Interviewer: The starting design is a nanobody against an addiction module antitoxin from Chloroflexota, possibly just one domain of it.

Target: MYKLTFIPEVENDLKPLDISIRKRILGKVQWLSNHAHELPHEPLSGQWAGTYKLRVGDYRIVYDINHKQKTLIVYAIGHHREIYK

Starting nanobody: EVQLQESGGGLVQAGGSLRLSCAASGSTGSIRLMGWYRQAPGKQREVVAVILSDGRTYYVDSVKGRFTISRDNAKNTVYLQMNSLKPEDTAVYYCNVIGSRGGLWREWGKGTLVTVSS

Predicted structure:
């Protein structure tokens, strides 16, 4: 079981989302942290190499994972069409 | 565009100290996270330390008590004070910054070599 951390800006990412979508995203992220050891994490490429994405409907959660310290840090949450510059 | 400028690497005897700096310039928007990663020869790049916009810090266990990360938000600059250096700390150190300007961006520095001789 990995320790789940959100950077402070993620709270602002979640605020505009409908409550049902927010709950689904948070539930899936908790599930990810509970299973992080055994899951194939979907990697990002380019400038984001070394980080991963989790898909929840039209939304993406960008995170980093440290298997030695058993931590999962969520960097951002956003709609897949808008989340990357 | 965002550019990162690292400095402070070099050759130092075991037990010595170095201070790394990395300044972000350009169209940064809001900076979410700043950090330092390192890559030793034949190894994967690993996180060393990160600092969040609210000042919370995270360190890999092997550097706790020896390294201190800090940031100057007015200058968009992150620092890594490295004390009690060991040969095992020898690596290329990379600055990493995550920010937001209408969407997420991430940039990496070109790296600065730290060599710790025994």
């Amino acid at each position: 079981m990995y320790k789940l951390t959100f950077i402070p800006e993620v709270e602002n990412d979640l605020k505009p989302l409908d409550i049902s979508i927010r709950k689904r995203i948070l539930g899936k992220v908790q599930w990810l942290s509970n299973h992080a050891h055994e899951l194939p994490h979907e990697p990002l490429s380019g400038q984001w190499a070394g980080t991963y994405k989790l898909r929840v409907g039209d939304y993406r959660i960008v995170y980093d994972i440290n298997h030695k310290q058993k931590t999962l840090i969520v960097y951002a949450i956003g709609h897949h069409r808008e989340i990357y510059k | 565009e965002v550019q990162l400028q690292e400095s402070g690497g070099g050759l130092v005897q075991a037990g010595g100290s170095l201070r790394l700096s990395c300044a972000a310039s350009g169209s940064t928007g809001s900076i979410r996270l700043m950090g330092w990663y390192r890559q030793a020869p034949g190894k994967q790049r690993e996180v060393v330390a990160v600092i969040l916009s609210d000042g919370r810090t995270y360190y890999v266990d092997s550097v706790k008590g020896r390294f201190t990360i800090s940031r100057d938000n007015a200058k968009n600059t992150v620092y890594l004070q490295m004390n009690s250096l060991k040969p095992e700390d020898t690596a290329v150190y990379y600055c990493n910054v995550i920010g937001s300007r209408g969407g997420l961006w991430r940039e990496w520095g070109k790296g600065t070599l730290v060599t710790v001789s025994s």

How does it sit?

Designer: Every structure and outcome here is a computed prediction, not a measurement. Numbering runs sequentially along each chain, with no antibody scheme. The binder's CDR1 and CDR2 cover target residues F6 to E9, with CDR1 also reaching Y75. In CDR3, I98, L104 and R106 gather around the target's W48, while framework D61 and W108 hydrogen-bond to the target's Q69 and Q47 respectively. Each mutant is compared with the baseline, the best design so far.

Interviewer: Take R32H+Y59D. Binder R32 lies against target I7 and E9, forms a salt bridge with D13 and hydrogen-bonds to Y75's backbone. Binder Y59's backbone bonds to target Q69. Do the edits help or hurt?

Designer: They hurt predicted binding badly, leaving no reliable placement. Histidine's ring may fit poorly at 32, but either edit could be responsible.

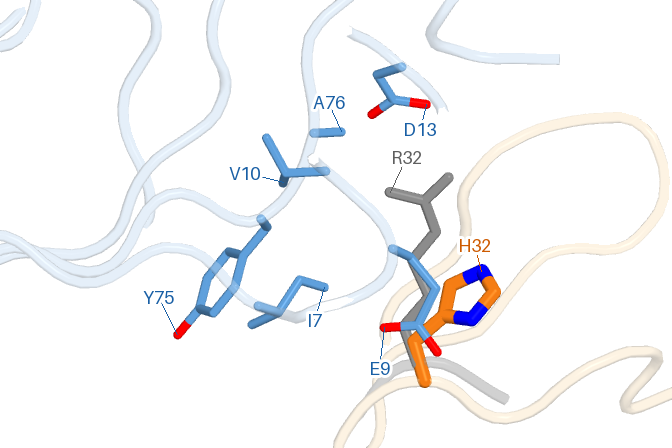
R32H is shown near target I7, E9, D13 and Y75, with the old side chain gray, the new one orange and target residues blue. Each close-up shows one of several predicted models, with close polar atoms joined by dashes; a bond that most other predictions lack is treated as absent in the text.

Interviewer: Next is I31V+L104M. Binder I31 grazes target E9. Binder L104 rests on target W48 and A76, and its backbone pairs with those of I83 and K85. Does this bind better?

Designer: No, it is predicted to bind worse, and its pose is uncertain. Methionine stays hydrophobic but lacks leucine's branched shape, which may matter, though I31V could contribute.

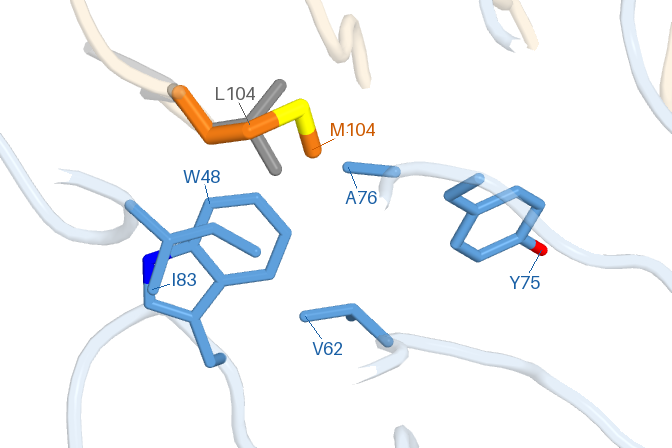
L104M is shown near target W48, V62, Y75, A76 and I83.

Interviewer: D54N+L104P changes that leucine along with binder D54, which lies against target P8. Is my colleague right that it binds more poorly?

Designer: Yes, far more poorly in the prediction, with no dependable pose. Proline lacks an amide hydrogen and restricts the chain, so it could disrupt the backbone pairing. D54N's share is unknown.

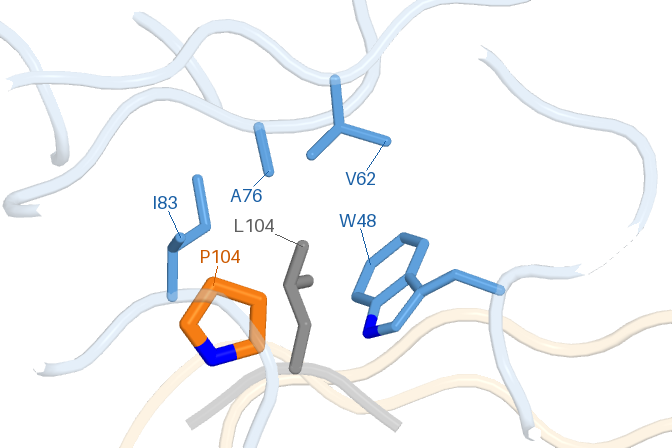
L104P is shown near target W48, V62, A76 and I83.

Interviewer: In S53G+R56Y, binder S53 starts out hydrogen-bonded to target E9, and R56 to the backbone of target F6. Help or hurt?

Designer: It hurts predicted binding greatly, and the complex is unresolved. Glycine removes a hydroxyl, while tyrosine replaces a flexible, positive side chain with a ring. Either could unsettle CDR2.

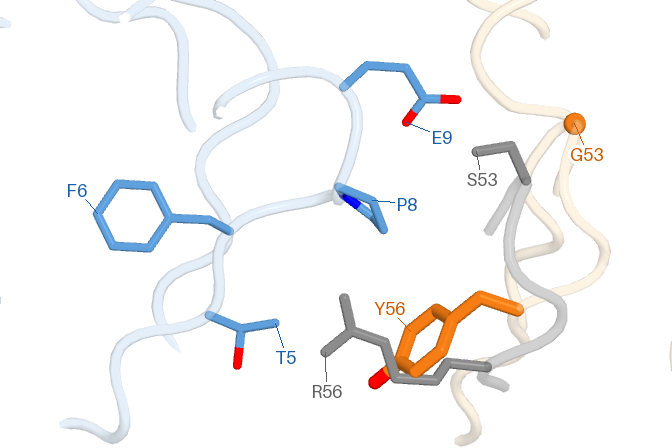
R56Y and S53G are shown near target T5, F6, P8 and E9.

Interviewer: R32K+R56A replaces the binder arginines by target D13 and F6. Does binding improve?

Designer: No, modelled binding is far worse, without a trustworthy pose. Keeping the charge at 32 isn't enough in this pair, though shortening 56 might be the cause.

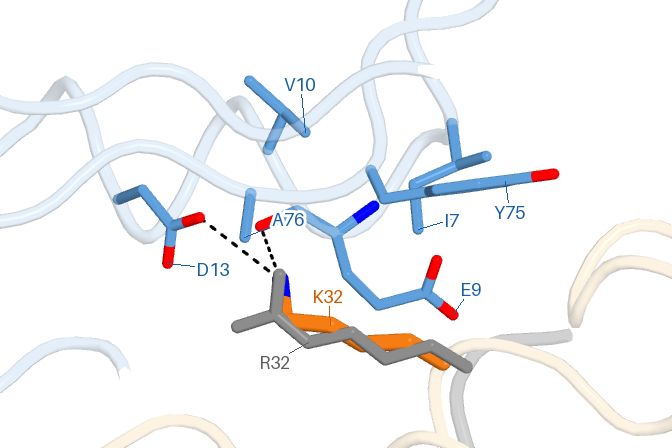
R32K is shown near target I7, E9, D13 and Y75.

Interviewer: D54E+L104N alters the residues against target P8 and W48. My colleague expects poorer binding. Do you?

Designer: Yes, the predicted drop is large, and no placement is convincing. Asparagine is near leucine's size but polar, probably a poor match for that hydrophobic patch. The longer acid at 54 may also cost something.

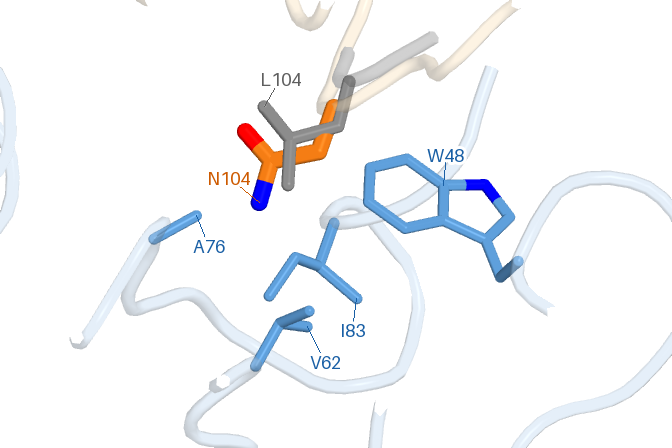
L104N is shown near target W48, V62, A76 and I83, with the mutant laid onto the baseline's pose.

Interviewer: R32I alone replaces the arginine that spans target I7, E9, D13 and Y75. Does it help or hurt?

Designer: It hurts predicted binding severely, and this edit alone is responsible. Without a credible pose I can only infer why: isoleucine branches close to the backbone and may crowd the site while offering its acidic residues nothing.

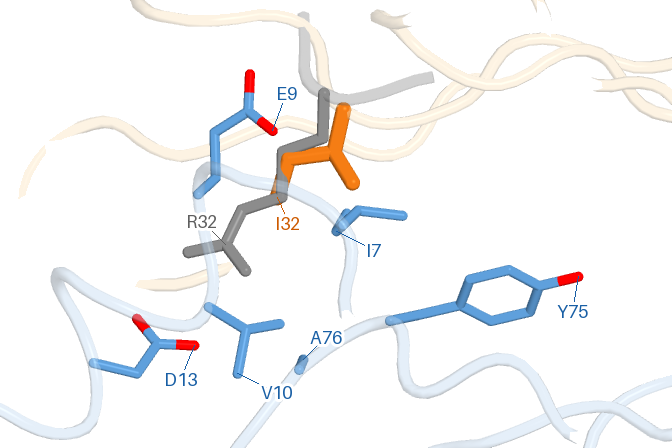
R32I is shown near target I7, E9, D13 and Y75.

Interviewer: For Y59N+E107P, binder Y59 has its backbone bond to target Q69, and E107 just brushes target Q47. Any better?

Designer: No, predicted binding is worse and the pose doubtful. Those contacts explain little, since asparagine keeps the same backbone. Proline might distort the base of CDR3.

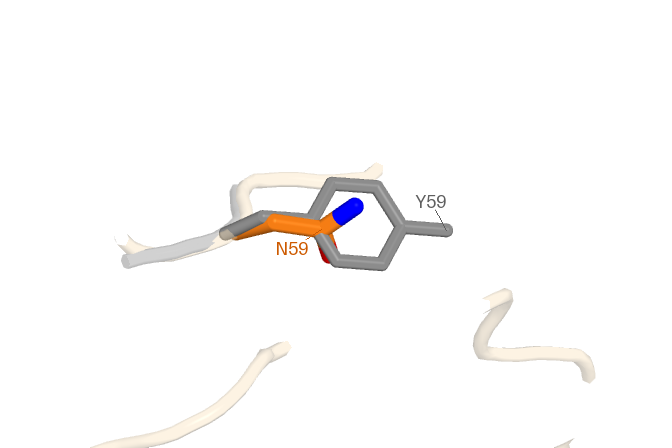
Y59N is shown with the mutant laid onto the baseline's pose, with no target residue close enough to draw.

Interviewer: R32V+R106L changes the arginine by target D13 and binder R106, which lies on target W48 and bonds to A49's backbone. Is it weaker, as my colleague thinks?

Designer: Yes, much weaker as modelled, with no settled pose. Valine branches like isoleucine, and leucine lacks arginine's cation–aromatic attraction. Either might matter.

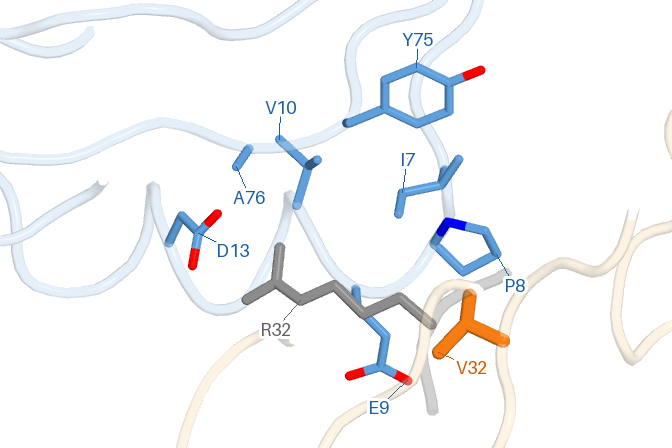
R32V is shown near target I7, P8, E9, D13 and Y75.

Interviewer: What about R32I+Y59D, at the positions contacting target D13 and Q69? Help or hurt?

Designer: It hurts predicted binding heavily, and the placement stays uncertain. R32I does that alone, so we learn only that Y59D doesn't rescue it.

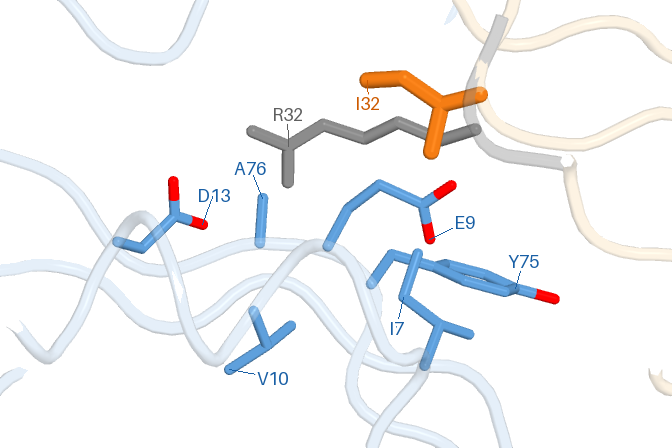
R32I is shown beside target I7, E9, V10, D13 and Y75.

Interviewer: D54R+R106W edits the aspartate against target P8 and the arginine on target W48. Does this one bind better?

Designer: No, computed binding falls sharply, with no reliable pose. Reversing a charge in CDR2 or adding a bulky ring beside the target's tryptophan could each be disruptive.

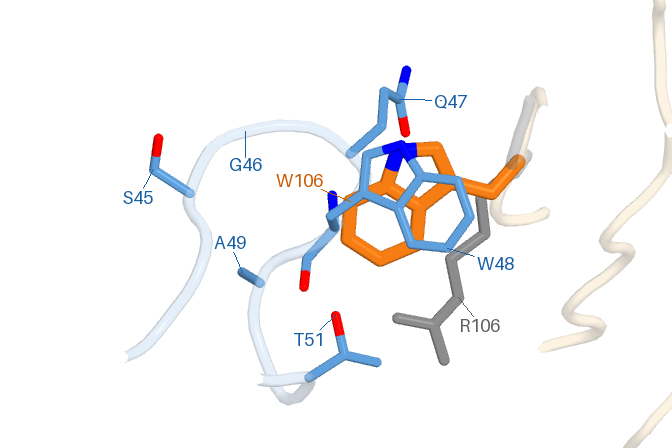
R106W is shown near target Q47, W48, A49 and T51, with the mutant laid onto the baseline's pose.

Interviewer: L104Y alone replaces the leucine on target W48 and A76. My colleague suspects it binds more poorly. True?

Designer: Yes, far more poorly by prediction, and no pose is dependable. Tyrosine is probably too large, or too polar at its tip, for a site that seems to suit leucine closely.

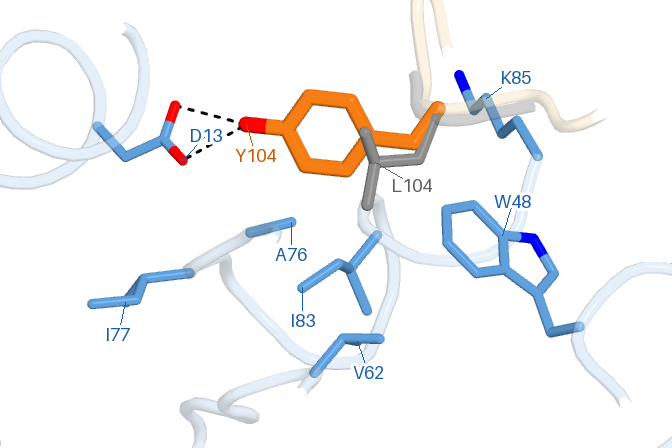
L104Y is shown near target W48, V62, A76, I83 and K85.

Interviewer: R56P alone replaces the arginine bonded to target F6's backbone. Does that help or hurt?

Designer: It hurts predicted binding a great deal, leaving the arrangement unclear. Proline removes the long, positive side chain and may also bend CDR2 out of shape.

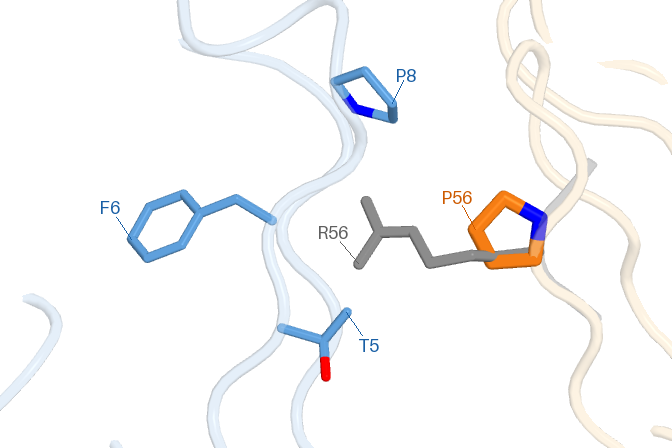
R56P is shown near target T5, F6 and P8.

Interviewer: R32G alone changes the arginine contacting target I7, E9, D13 and Y75. Does it bind better?

Designer: Yes, predicted binding goes up, and this becomes the baseline. G32 only skims target I7 and E9, but binder S30 now hydrogen-bonds to E9, L33 settles against I7, and Y58 bonds to target T5. Binder R106 loses its bond to target A49. So the salt bridge is dispensable. I infer that glycine's small size or backbone freedom lets its neighbors seat better, which the larger replacements wouldn't allow.

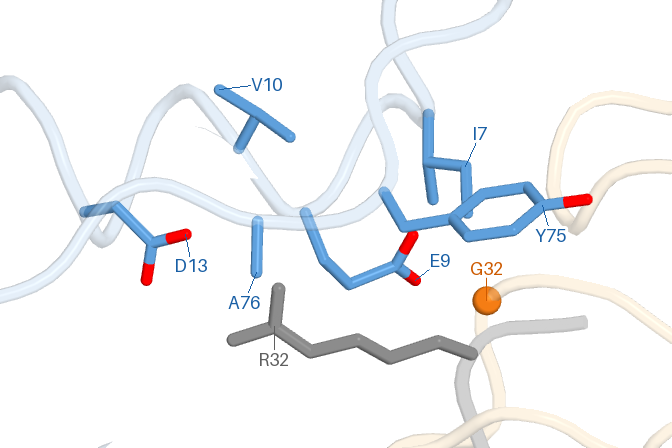
R32G is shown near target I7, E9, D13 and Y75.

Interviewer: On that baseline comes Y58F+Y59T. Binder Y58 touches and hydrogen-bonds to target T5, while Y59 now only grazes target Q69. Is my colleague right to expect poorer binding?

Designer: No, it is predicted to bind more strongly, and both edits carry forward. F58 gives up the hydrogen bond but lies against target T5 and I73. T59 still only grazes Q69, and binder W108 loses its bond to target Q47. A nonpolar ring may suit that strand surface better, though neither edit is isolated.

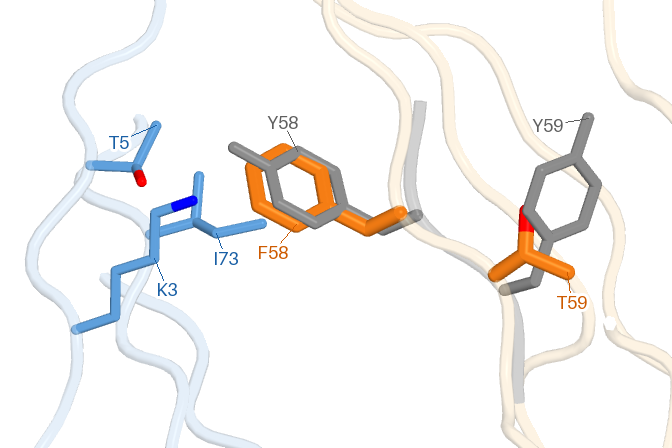
Y58F and Y59T are shown near target K3, T5 and I73.

Interviewer: Then R56K+R101Y. Binder R56 bonds to target F6's backbone, and R101 is in slight contact with target K85. Help or hurt?

Designer: It helps predicted binding, so both join the baseline. K56 merely brushes target T5, Y101 stays at the edge of K85, and binder F58 gains contact with target T71. The F6 bond is evidently not essential. Lysine keeps the flexibility and charge that tyrosine, alanine and proline lack, and Y101 may ease repulsion from K85, but I can't divide the credit.

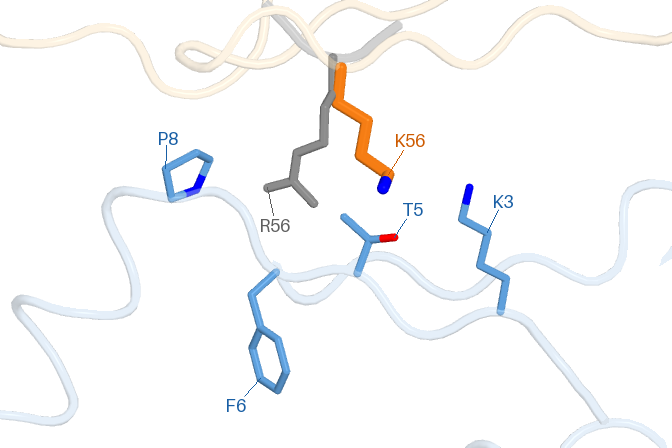
R56K is shown near target K3, T5, F6 and P8.

Interviewer: Now G32S+L104T. Binder G32 lightly touches target I7, P8 and E9. L104 nestles among target W48, V62, Y75, A76 and Y84, its backbone paired with I83 and K85. Does binding improve?

Designer: No, it is predicted to be far worse, with no credible pose, so the baseline stays. Threonine probably fills the hydrophobic pocket poorly, and even serine might crowd position 32.

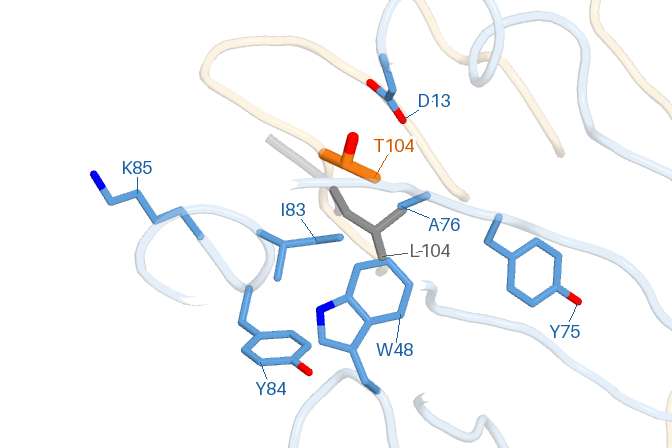
L104T is shown near target W48, Y75, A76, I83, Y84 and K85.

Interviewer: Which design comes out best overall?

Designer: The one carrying R32G+R56K+Y58F+Y59T+R101Y. It is predicted to bind far better than the start, with a confidently modelled interface.

Its sequence: EVQLQESGGGLVQAGGSLRLSCAASGSTGSIGLMGWYRQAPGKQREVVAVILSDGKTFTVDSVKGRFTISRDNAKNTVYLQMNSLKPEDTAVYYCNVIGSYGGLWREWGKGTLVTVSS

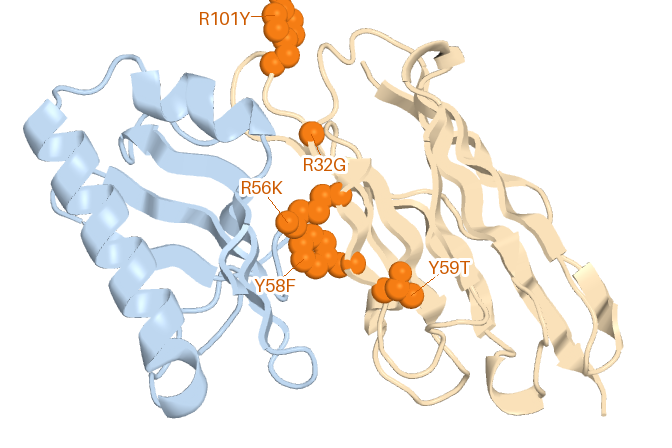
The final complex is shown with the target pale blue, the binder pale orange and side chains that differ from the start as orange spheres.

Interviewer: So what does this target want from a binder?

Designer: The predictions favor leucine at binder 104, filling the pocket around target W48 while its backbone pairs with I83 and K85. Binder I98 and R106 also cover W48, and W105 lies against K85.

Around target I7, P8 and E9, they favor glycine at binder 32, hydrophobic L33 and L52 on I7, D54 against P8, and the hydroxyl-bearing S30 and S53 bonding to E9. A nonpolar ring at binder 58 covers target T5, T71 and I73, while D61 and the backbone of T59 hold target Q69. A flexible, positive side chain at 56 and an uncharged one at 101 look suitable, though that evidence comes mostly from paired edits.

They disfavor isoleucine at 32, proline at 56 and tyrosine at 104, each costly alone. Every other mutant replacing L104 also fares worse, although always with a second edit. And they warn against protecting every polar contact: here, giving up a salt bridge improves predicted binding as neighboring residues make new contacts.